# Side-chain variants of an antibody Fv against an anti-sigma factor antagonist

The target is an anti-sigma factor antagonist from Micromonosporaceae, or possibly one domain of that protein. Its site is a mostly helical surface where aliphatic side chains lie alongside charged ones.

Target sequence: MQVSVIGNPDDTVVVTVRGDLDDGSDTVLGTTLEQVLDRPAPRVVVDVSGIGFCDSTGLRSFVAGHERARDAGGWLRLAAPGDQLSGLLRVAGLDEVLDVRPSVADALATGTDL

Starting Fv: VH: QVQLQESGPGLVKPSETLSLTCTVSGFSIRDYHWHWVRQAPGKGLEWLGVISGSGNTQYNTPFTSRLTISVDTSKNQFSLKLSSVTAADTAVYYCARSFLLVLDHWGQGTLVTVSS VL: EIVLTQSPDFQSVTPKEKVTITCRASQSIVFLLHWYQQKPDQSPKLLIKHADELHSGIPSRFSGSGSGTDFTLTINSLEAEDAATYYCQQSLGMLMTFGQGTKLEIK

In silico complex, binder last:
């Protein structure tokens, strides 16, 4: 699993994830999300278009990230989930409670949400 | 701080409609999901249903024909109507908030007795 | 419908002892299992969310573990105030069910 971080001029951060999220690999994602969310009113887009497999630990990282962002007065958005991840989110009911966007562009373009 | 308070009649006649309101203070009702849960005397907890701040609902299967949950965002309230009640509907009724699928705040509960 | 079966239904325990309560789901609920405490004539109170996260303000003697179908609530050193009924609850697909409850009493 590969994780990269790009900062934008408006302080929005894009975290790109490629590969599979399982017990052995999602520690990197969790640590990265903790770091980028450790500031006031964080604005984080997680590009999940490159995720093949995602287990419960991966889903837990997204849930933890969402809560952390909101507690700090900001937001975290999941962008461009593939069919497998979208299906998993729906079965869990997490698609109703996480901020899921169809593309990175859409996640960046909507700006500040309430 | 978030506070939830149930209100409504404590006594309802059989075949009539049970009607309760939950008043929410401390947060906007639009930002969370809102639930009704009941507990018959001496029994366990039974989930009835959920409503989003935008009015989308899901009901527990046994209640789909009798239950209506609604939201009034201008009053920061949501409500329950349960039609055609019987003695089996006698219970303490709780309203609750959920965040990330967890019921993290609960009202104090109100006893509703269904009796002639 | 996802059925949650708690074990035991009832337990009488000595203060300072370790208590373990289990919850088994009829199908995988991933990590979407939560624990509540209810004292007589009170509303339920959240203890553990998402299987193993301690809710804010809950004493650290409470802990949760498990995933999939088998979950555990642990009280490491029981206090007298912990006498209550404990419920597990699942939230898969936003459709919620509760376990039947476990009543703890102090000897």
């Amino acid at each position: 699993m590969q994780v990269s971080v790009i900062g934008n001029p408006d302080d929005t951060v894009v975290v790109t994830v490629r590969g599979d999220l399982d017990d052995g690999s999602d520690t990197v994602l969790g640590t990265t999300l903790e770091q980028v969310l450790d500031r006031p009113a964080p604005r984080v887009v997680v590009d999940v278009s490159g995720i093949g497999f995602c287990d419960s630990t991966g889903l837990r990282s997204f849930v933890a990230g969402h809560e952390r962002a909101r507690d700090a007065g900001g937001w975290l958005r999941l962008a461009a989930p593939g069919d497998q991840l979208s299906g998993l989110l729906r079965v869990a009911g997490l698609d109703e409670v996480l901020d899921v966007r169809p593309s990175v562009a859409d996640a960046l373009a909507t700006g500040t949400d309430l | 701080q978030v506070q939830l308070q149930e209100s409504g009649p404590g006594l309802v006649k059989p075949s009539e409609t049970l009607s309760l309101t939950c008043t929410v203070s401390g947060f906007s009702i639009r930002d969370y999901h809102w639930h009704w849960v009941r507990q018959a005397p001496g029994k366990g907890l039974e989930w009835l249903g959920v409503i989003s701040g935008s009015g989308n609902t899901q009901y527990n299967t046994p209640f789909t024909s009798r239950l209506t949950i609604s939201v009034d965002t201008s009053k920061n309230q949501f409500s329950l109507k349960l039609s055609s009640v019987t003695a089996a509907d006698t219970a303490v009724y709780y309203c609750a908030r959920s965040f990330l699928l967890v019921l993290d705040h609960w009202g104090q509960g109100t006893l509703v007795t269904v009796s002639s | 419908e996802i059925v949650l079966t708690q074990s035991p239904d009832f337990q009488s325990v000595t203060p300072k002892e370790k208590v373990t309560i289990t919850c088994r789901a009829s199908q995988s609920i991933v990590f979407l299992l939560h624990w509540y405490q209810q004292k007589p004539d009170q509303s339920p109170k959240l203890l553990i969310k998402h299987a193993d996260e301690l809710h804010s303000g809950i004493p650290s003697r409470f802990s949760g573990s498990g995933s999939g179908t088998d979950f555990t609530l642990t009280i490491n050193s029981l206090e007298a105030e912990d006498a209550a009924t404990y419920y597990c609850q699942q939230s898969l697909g936003m459709l919620m069910t509760f376990g039947q409850g476990t009543k703890l009493e102090i000897k």

All structures and outcomes are computed rather than measured, with each mutation's effect inferred from the predicted interface. Numbering is sequential along each chain and follows no antibody scheme. Binder residues are marked VH or VL.

In the starting model, CDR-H3 lies against target Val63, His66, Glu67, Arg70, Leu94 and Val97. CDR-L1 covers the helix from target Ser56 to Val63, and CDR-L3 meets target Val91, Ala92 and Glu96. VL Lys49 and VL Asp52 form salt bridges with target Glu67 and Arg60, respectively.

## VL Phe31 to Met

The binder is changed by VL Phe31 to Met, in CDR-L1, and what follows is a large predicted impairment of binding. The phenyl ring rests against target Ser56, Leu59, Arg60 and Val63, whereas the methionine variant cannot be placed reliably on the target. A flexible chain may be a poor substitute for a broad, rigid ring across this helix.

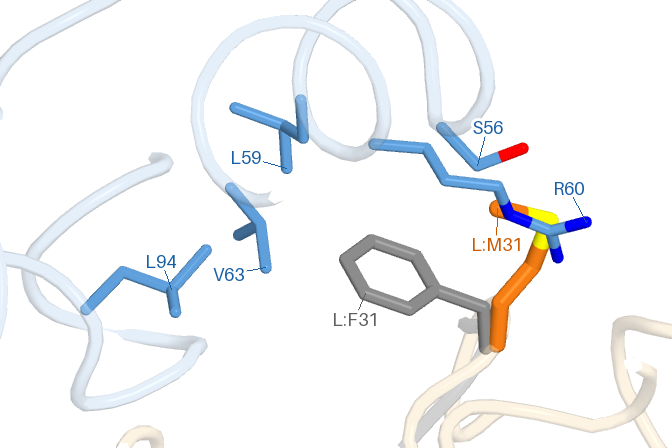
VL Phe31 to Met, overlaid on the earlier pose, with the old side chain gray, the new one orange and target Ser56, Leu59, Arg60, Val63 and Leu94 blue. Here and below, any dashes link polar atoms that lie close in one sampled model; the text goes by what most predictions agree on, which may be fewer bonds.

## VL Phe31 to Tyr

Predicted affinity for VL Phe31 to Tyr is severely compromised relative to the start. Tyrosine keeps the ring that meets target Leu59 and Val63, yet no dependable binding mode emerges. The added hydroxyl may lack room or be buried without a hydrogen-bond partner.

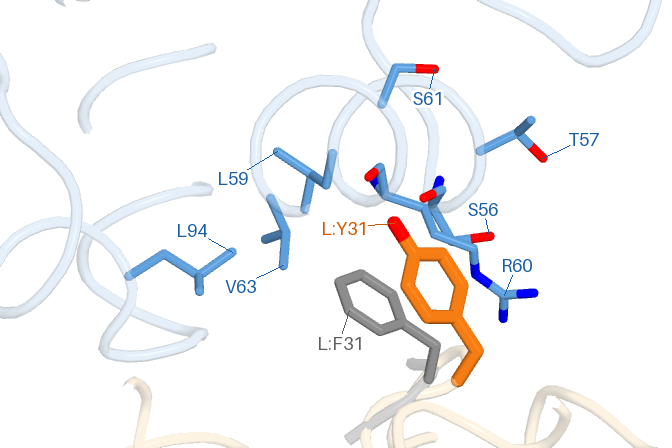
VL Phe31 to Tyr, overlaid on the earlier pose near target Ser56, Leu59, Arg60 and Val63.

## VL Leu92 to Trp

After VL Leu92 to Trp, in CDR-L3, modelled binding deteriorates sharply from that of the start. The leucine touches target Ala92, while the position of the tryptophan variant is uncertain. The indole may be too bulky where this loop approaches the target backbone.

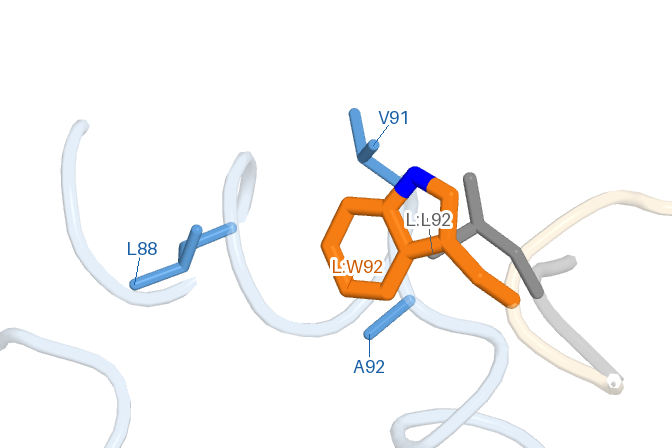
VL Leu92 to Trp, overlaid on the earlier pose beside target Leu88, Val91 and Ala92.

## VL Phe31 to Thr

Against the best design so far, still the start, the VL Phe31 to Thr variant is predicted to bind far more weakly. It yields no trustworthy complex. Threonine is short and partly polar, and probably cannot span the surface from target Ser56 to Val63 as the ring does.

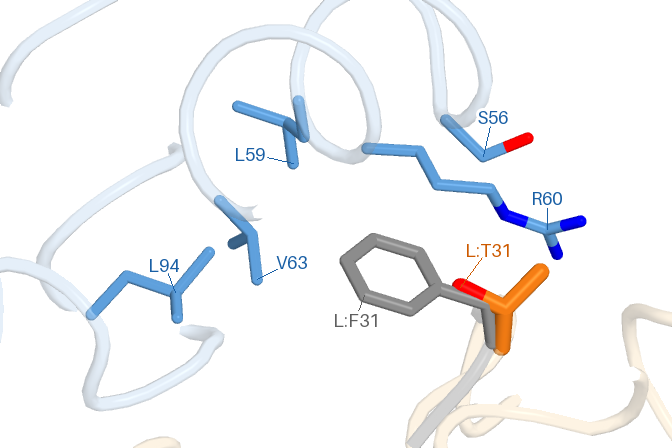
VL Phe31 to Thr, overlaid on the earlier pose with target Ser56, Leu59, Arg60 and Val63.

## VL Leu32 to Phe

The mutation evaluated here is VL Leu32 to Phe, in CDR-L1, and the result is expected to be a much looser binder than the start. The leucine sits against target Ala92, and the variant's contacts cannot be assigned with confidence. A close fit around the small alanine may leave no space for a ring.

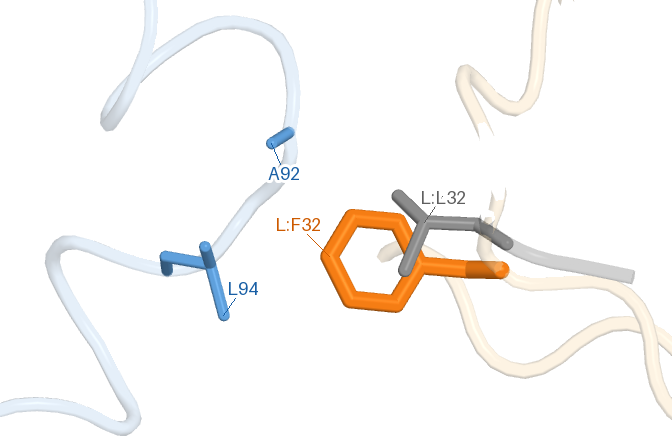
VL Leu32 to Phe, with target Ala92 and Leu94.

## VL Leu92 to Arg

Changing VL Leu92 to Arg brings a large impairment in computed binding. A nonpolar neighbour of target Ala92 becomes long and charged, and the Fv has no well-defined placement. Together with the tryptophan variant, this suggests that the position suits a hydrophobic side chain of moderate size.

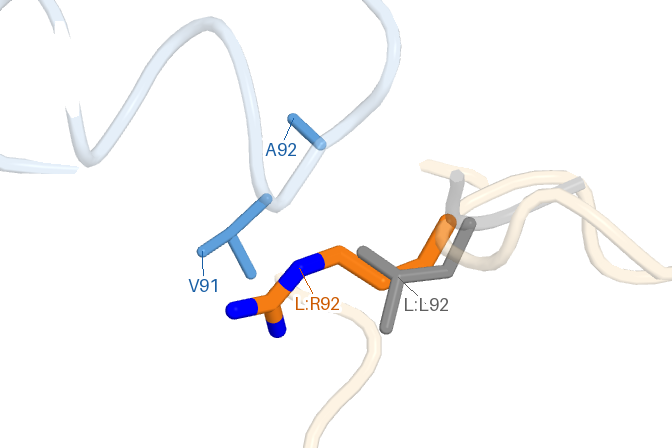
VL Leu92 to Arg, overlaid on the earlier pose beside target Val91 and Ala92.

## VL Ser91 to Thr

For VL Ser91 to Thr, in CDR-L3, predicted affinity is heavily compromised, and the start remains the best design so far. The serine only grazes target Ala92 and the variant has no reliable docked arrangement, so the contacts do not explain the loss. One possibility is that the extra methyl group disturbs the shape of the loop.

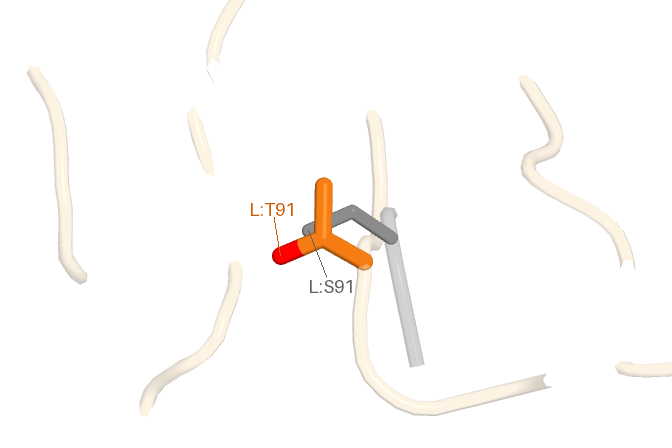
VL Ser91 to Thr, overlaid on the earlier pose, with no target residue close enough to draw.

## VH Gln58 to Lys

Modelled binding after VH Gln58 to Lys, in CDR-H2, improves greatly over the start. The glutamine has no persistent contact with the target, whereas the lysine forms a salt bridge with target Glu96. Elsewhere, VH Leu101 gains contact with target Gly93. Lysine's reach and positive charge suit the carboxylate and plausibly anchor this edge of the interface. The mutation is carried forward.

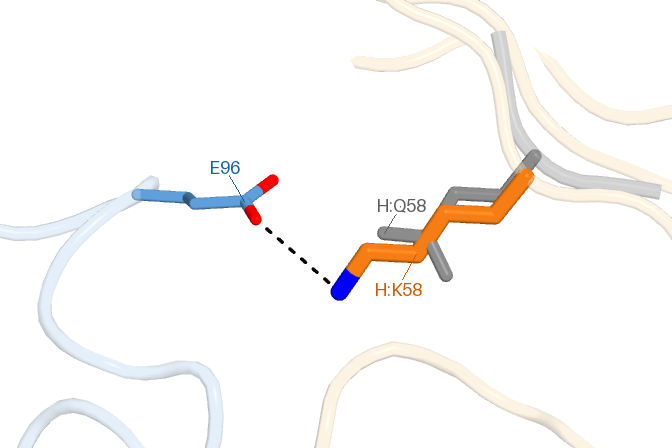
VH Gln58 to Lys, with target Glu96.

## VH Phe99 to Thr

The VH Phe99 to Thr variant, altered in CDR-H3, is predicted to bind more weakly than the best design so far. The ring lies against target His66 and Arg70, but threonine only brushes the arginine. VH Tyr32 also loses its hydrogen bond and packing with target Arg70, and VH Leu100 loses target Val63. The ring therefore seems to support its neighbours as well as cover the helix, and it is retained.

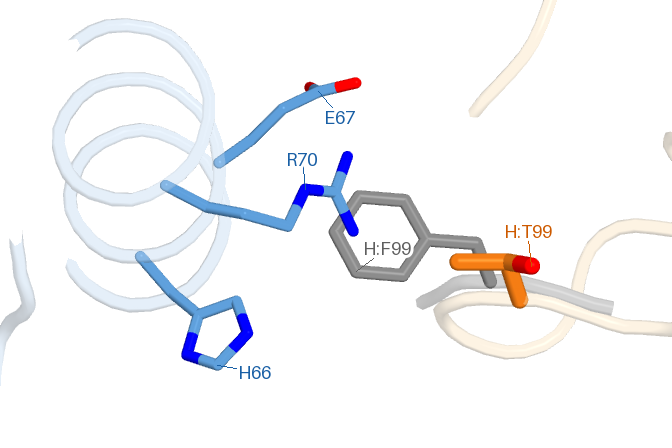
VH Phe99 to Thr, with target His66, Glu67 and Arg70.

## VL Gly93 to Asn

With VL Gly93 to Asn, in CDR-L3, the resulting Fv is expected to be a much looser binder than the best design so far. The glycine makes main-chain hydrogen bonds to the backbone of target Val91 and Ala92. Asparagine keeps only the link to Ala92, and VH Leu101 loses contact with the target's own Gly93. Glycine adopts backbone angles that are costly for other residues, which may be what permits the full pairing.

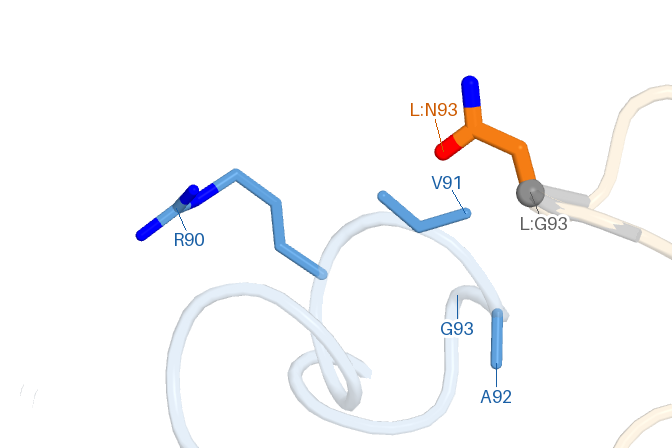
VL Gly93 to Asn, with target Arg90, Val91, Ala92 and Gly93.

## VH Tyr32 to Asp

The binder is changed by VH Tyr32 to Asp, in CDR-H1, and the predicted consequence is enhanced binding. Tyrosine packs against target Arg70 and hydrogen-bonds to it, and aspartate replaces both interactions with a salt bridge. VH Phe99 gains contact with target Glu67, while VH Arg97 now lies near the similarly charged target Arg70. The new charge pair appears to outweigh this possible repulsion. The mutation is carried forward with VH Lys58.

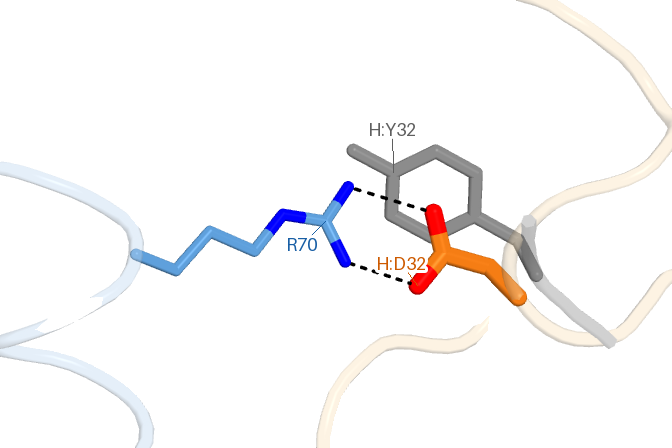
VH Tyr32 to Asp, with target Arg70.

## VH Leu101 to Tyr

Computed affinity for VH Leu101 to Tyr, in CDR-H3, is severely compromised relative to the best design so far. The leucine nestles against target Leu94 and Val97, and the tyrosine variant gives no credible complex. This nonpolar patch may have too little room for a large ring with a polar tip.

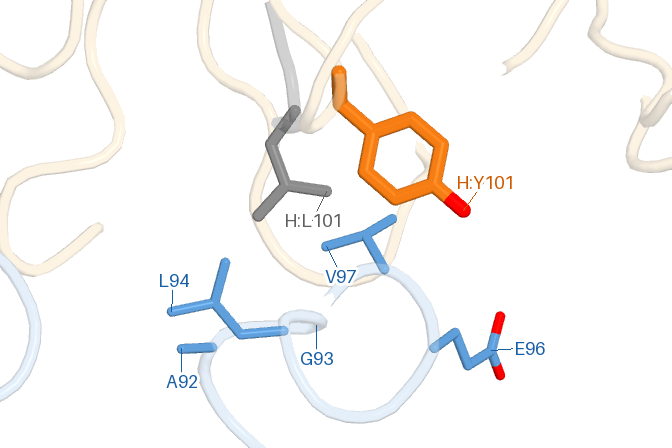
VH Leu101 to Tyr, with target Ala92, Gly93, Leu94, Glu96 and Val97.

## VL Phe31 to Met, with VH Asp32 and Lys58

When VL Phe31 to Met is made in the design carrying both VH mutations, predicted binding deteriorates sharply. This time the complex can be modelled: methionine keeps target Ser56, Leu59 and Arg60 but loses Val63. VL Val30 shifts from target Ser56 to Leu59, VL His50 meets target Val63, and VL Asp52 packs against target Arg60. These adjustments apparently cannot replace the ring's coverage, and phenylalanine stays.

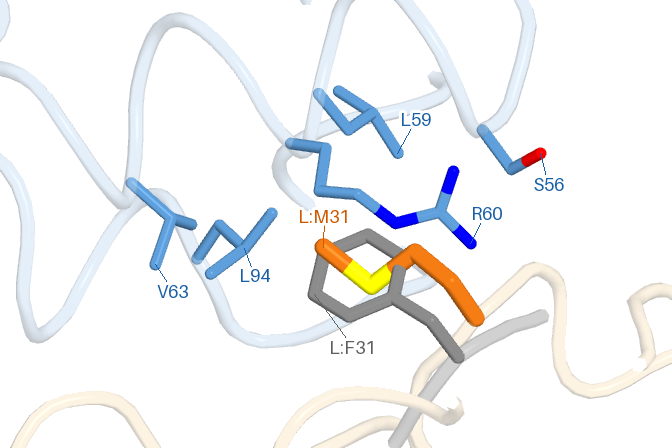
VL Phe31 to Met, with target Ser56, Leu59, Arg60, Val63 and Leu94.

## VL Gly93 to Arg

Compared with the best design so far, the VL Gly93 to Arg variant is predicted to bind far more weakly. Its placement is too uncertain to show whether the backbone hydrogen bonds to target Val91 and Ala92 survive. As with asparagine, adding a side chain probably hinders the close approach of the two main chains.

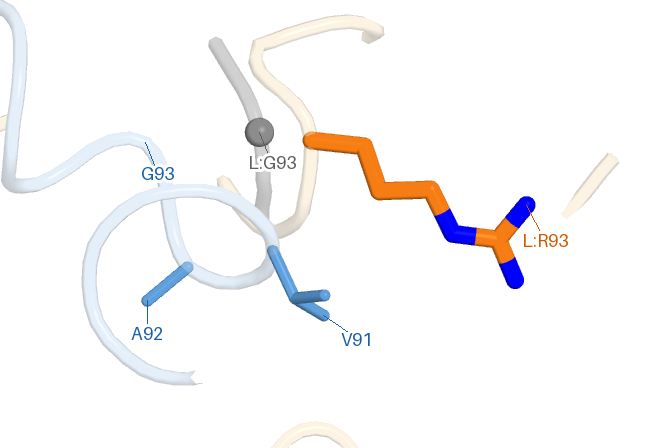
VL Gly93 to Arg, overlaid on the earlier pose beside target Val91, Ala92 and Gly93.

## VH Leu100 to Val

Here the mutation is VH Leu100 to Val, in CDR-H3, and the outcome is a looser predicted binder than the best design so far. Leucine reaches target Val63, His66, Glu67 and Val97, whereas valine retains only Val63. Both side chains are hydrophobic, so the loss more likely reflects valine's shorter reach and different branching.

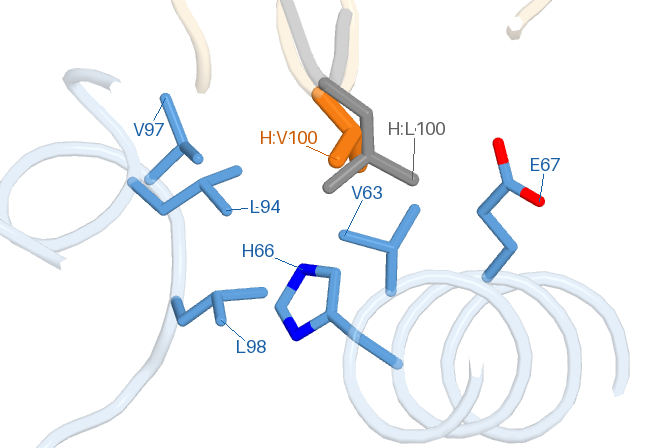
VH Leu100 to Val, with target Val63, His66, Glu67, Leu94, Val97 and Leu98.

## VH Leu101 to Thr

Changing VH Leu101 to Thr has essentially no net effect on predicted binding. Threonine keeps target Val97 but gives up Leu94, and VH Leu100 also loses target Val97. The contacts alone do not explain why this costs so little. Set beside the tyrosine variant, the result suggests that the position accepts a smaller residue more readily than a larger one. The best design so far keeps leucine.

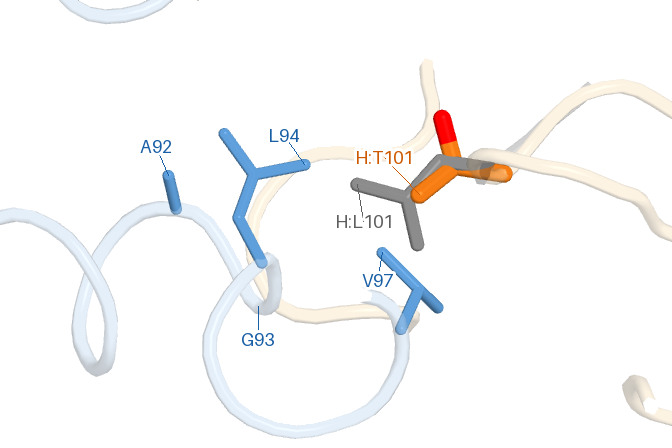
VH Leu101 to Thr, with target Ala92, Gly93, Leu94 and Val97.

## VL Ser91 to Lys

Expected affinity for VL Ser91 to Lys is heavily compromised against the best design so far. The serine's glancing contact with target Ala92 again offers little explanation, and the variant has no settled position. Since threonine and lysine are both larger than serine, limited space within the Fv is a plausible cause.

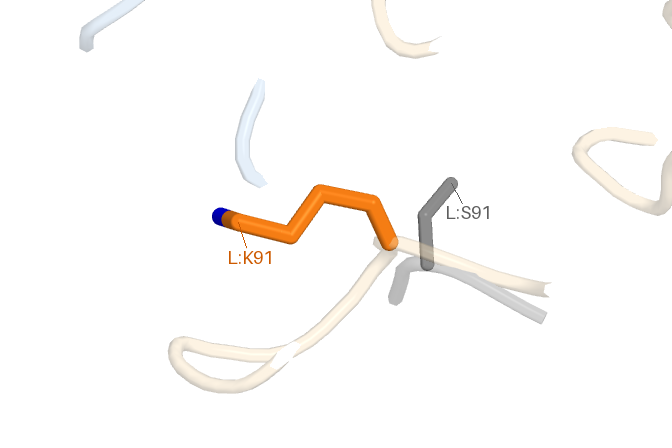
VL Ser91 to Lys, with no target residue close enough to draw.

## VL Val30 to Met

After VL Val30 to Met, in CDR-L1, modelled binding improves on the best design so far. Valine touches only target Ser56, while methionine keeps that contact and extends to target Leu88 and Ala92. VH Leu100 loses target Val97 and VL Leu92 loses target Ala92, but the longer chain's access to nonpolar surface seems to more than compensate. The mutation is carried forward.

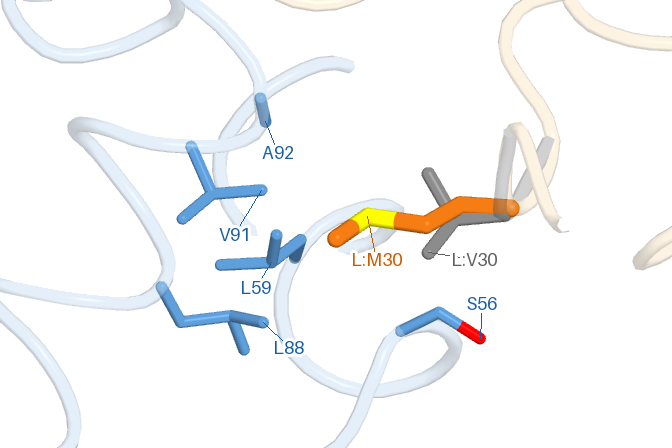
VL Val30 to Met, with target Ser56, Leu59, Leu88, Val91 and Ala92.

## VH Tyr32 to Asp, VH Gln58 to Lys and VL Val30 to Met together

The best design overall combines these three mutations. It is predicted to bind far better than the start, and its interface is modelled with confidence.

Final Fv: VH: QVQLQESGPGLVKPSETLSLTCTVSGFSIRDDHWHWVRQAPGKGLEWLGVISGSGNTKYNTPFTSRLTISVDTSKNQFSLKLSSVTAADTAVYYCARSFLLVLDHWGQGTLVTVSS VL: EIVLTQSPDFQSVTPKEKVTITCRASQSIMFLLHWYQQKPDQSPKLLIKHADELHSGIPSRFSGSGSGTDFTLTINSLEAEDAATYYCQQSLGMLMTFGQGTKLEIK

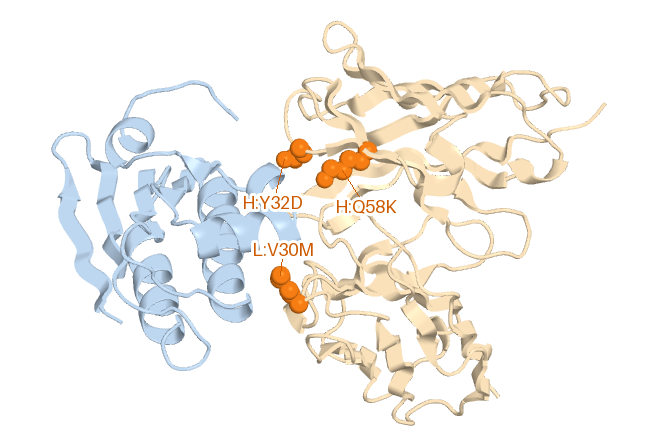
The whole final complex, with the target pale blue, the binder pale orange and the side chains that differ from the start as orange spheres.

## What the predictions favor at this site

The predictions favor a closely fitted nonpolar core with complementary charges around it. Along the target helix from Ser56 to Arg70, they prefer phenylalanine at VL 31 and VH 99 and the reach of leucine at VH 100. Around target Leu88, Val91 and Ala92, they prefer a long, flexible methionine at VL 30, leucines at VL 32 and VL 92, and glycine at VL 93 for backbone pairing. At the edges, they favor lysine at VH 58 opposite target Glu96 and aspartate at VH 32 opposite target Arg70. The salt bridges from VL Lys49 and VL Asp52 persist in the final model, although no variant tests them.

The changes to avoid, on these predictions, are replacing VL Phe31, even with tyrosine, shortening VH Phe99 or VH Leu100, and adding a side chain at VL Gly93. Extra bulk is also disfavored at VL Leu32, VL Leu92 and VH Leu101, though the last tolerates threonine. VL Ser91 is best kept small even though it scarcely meets the target.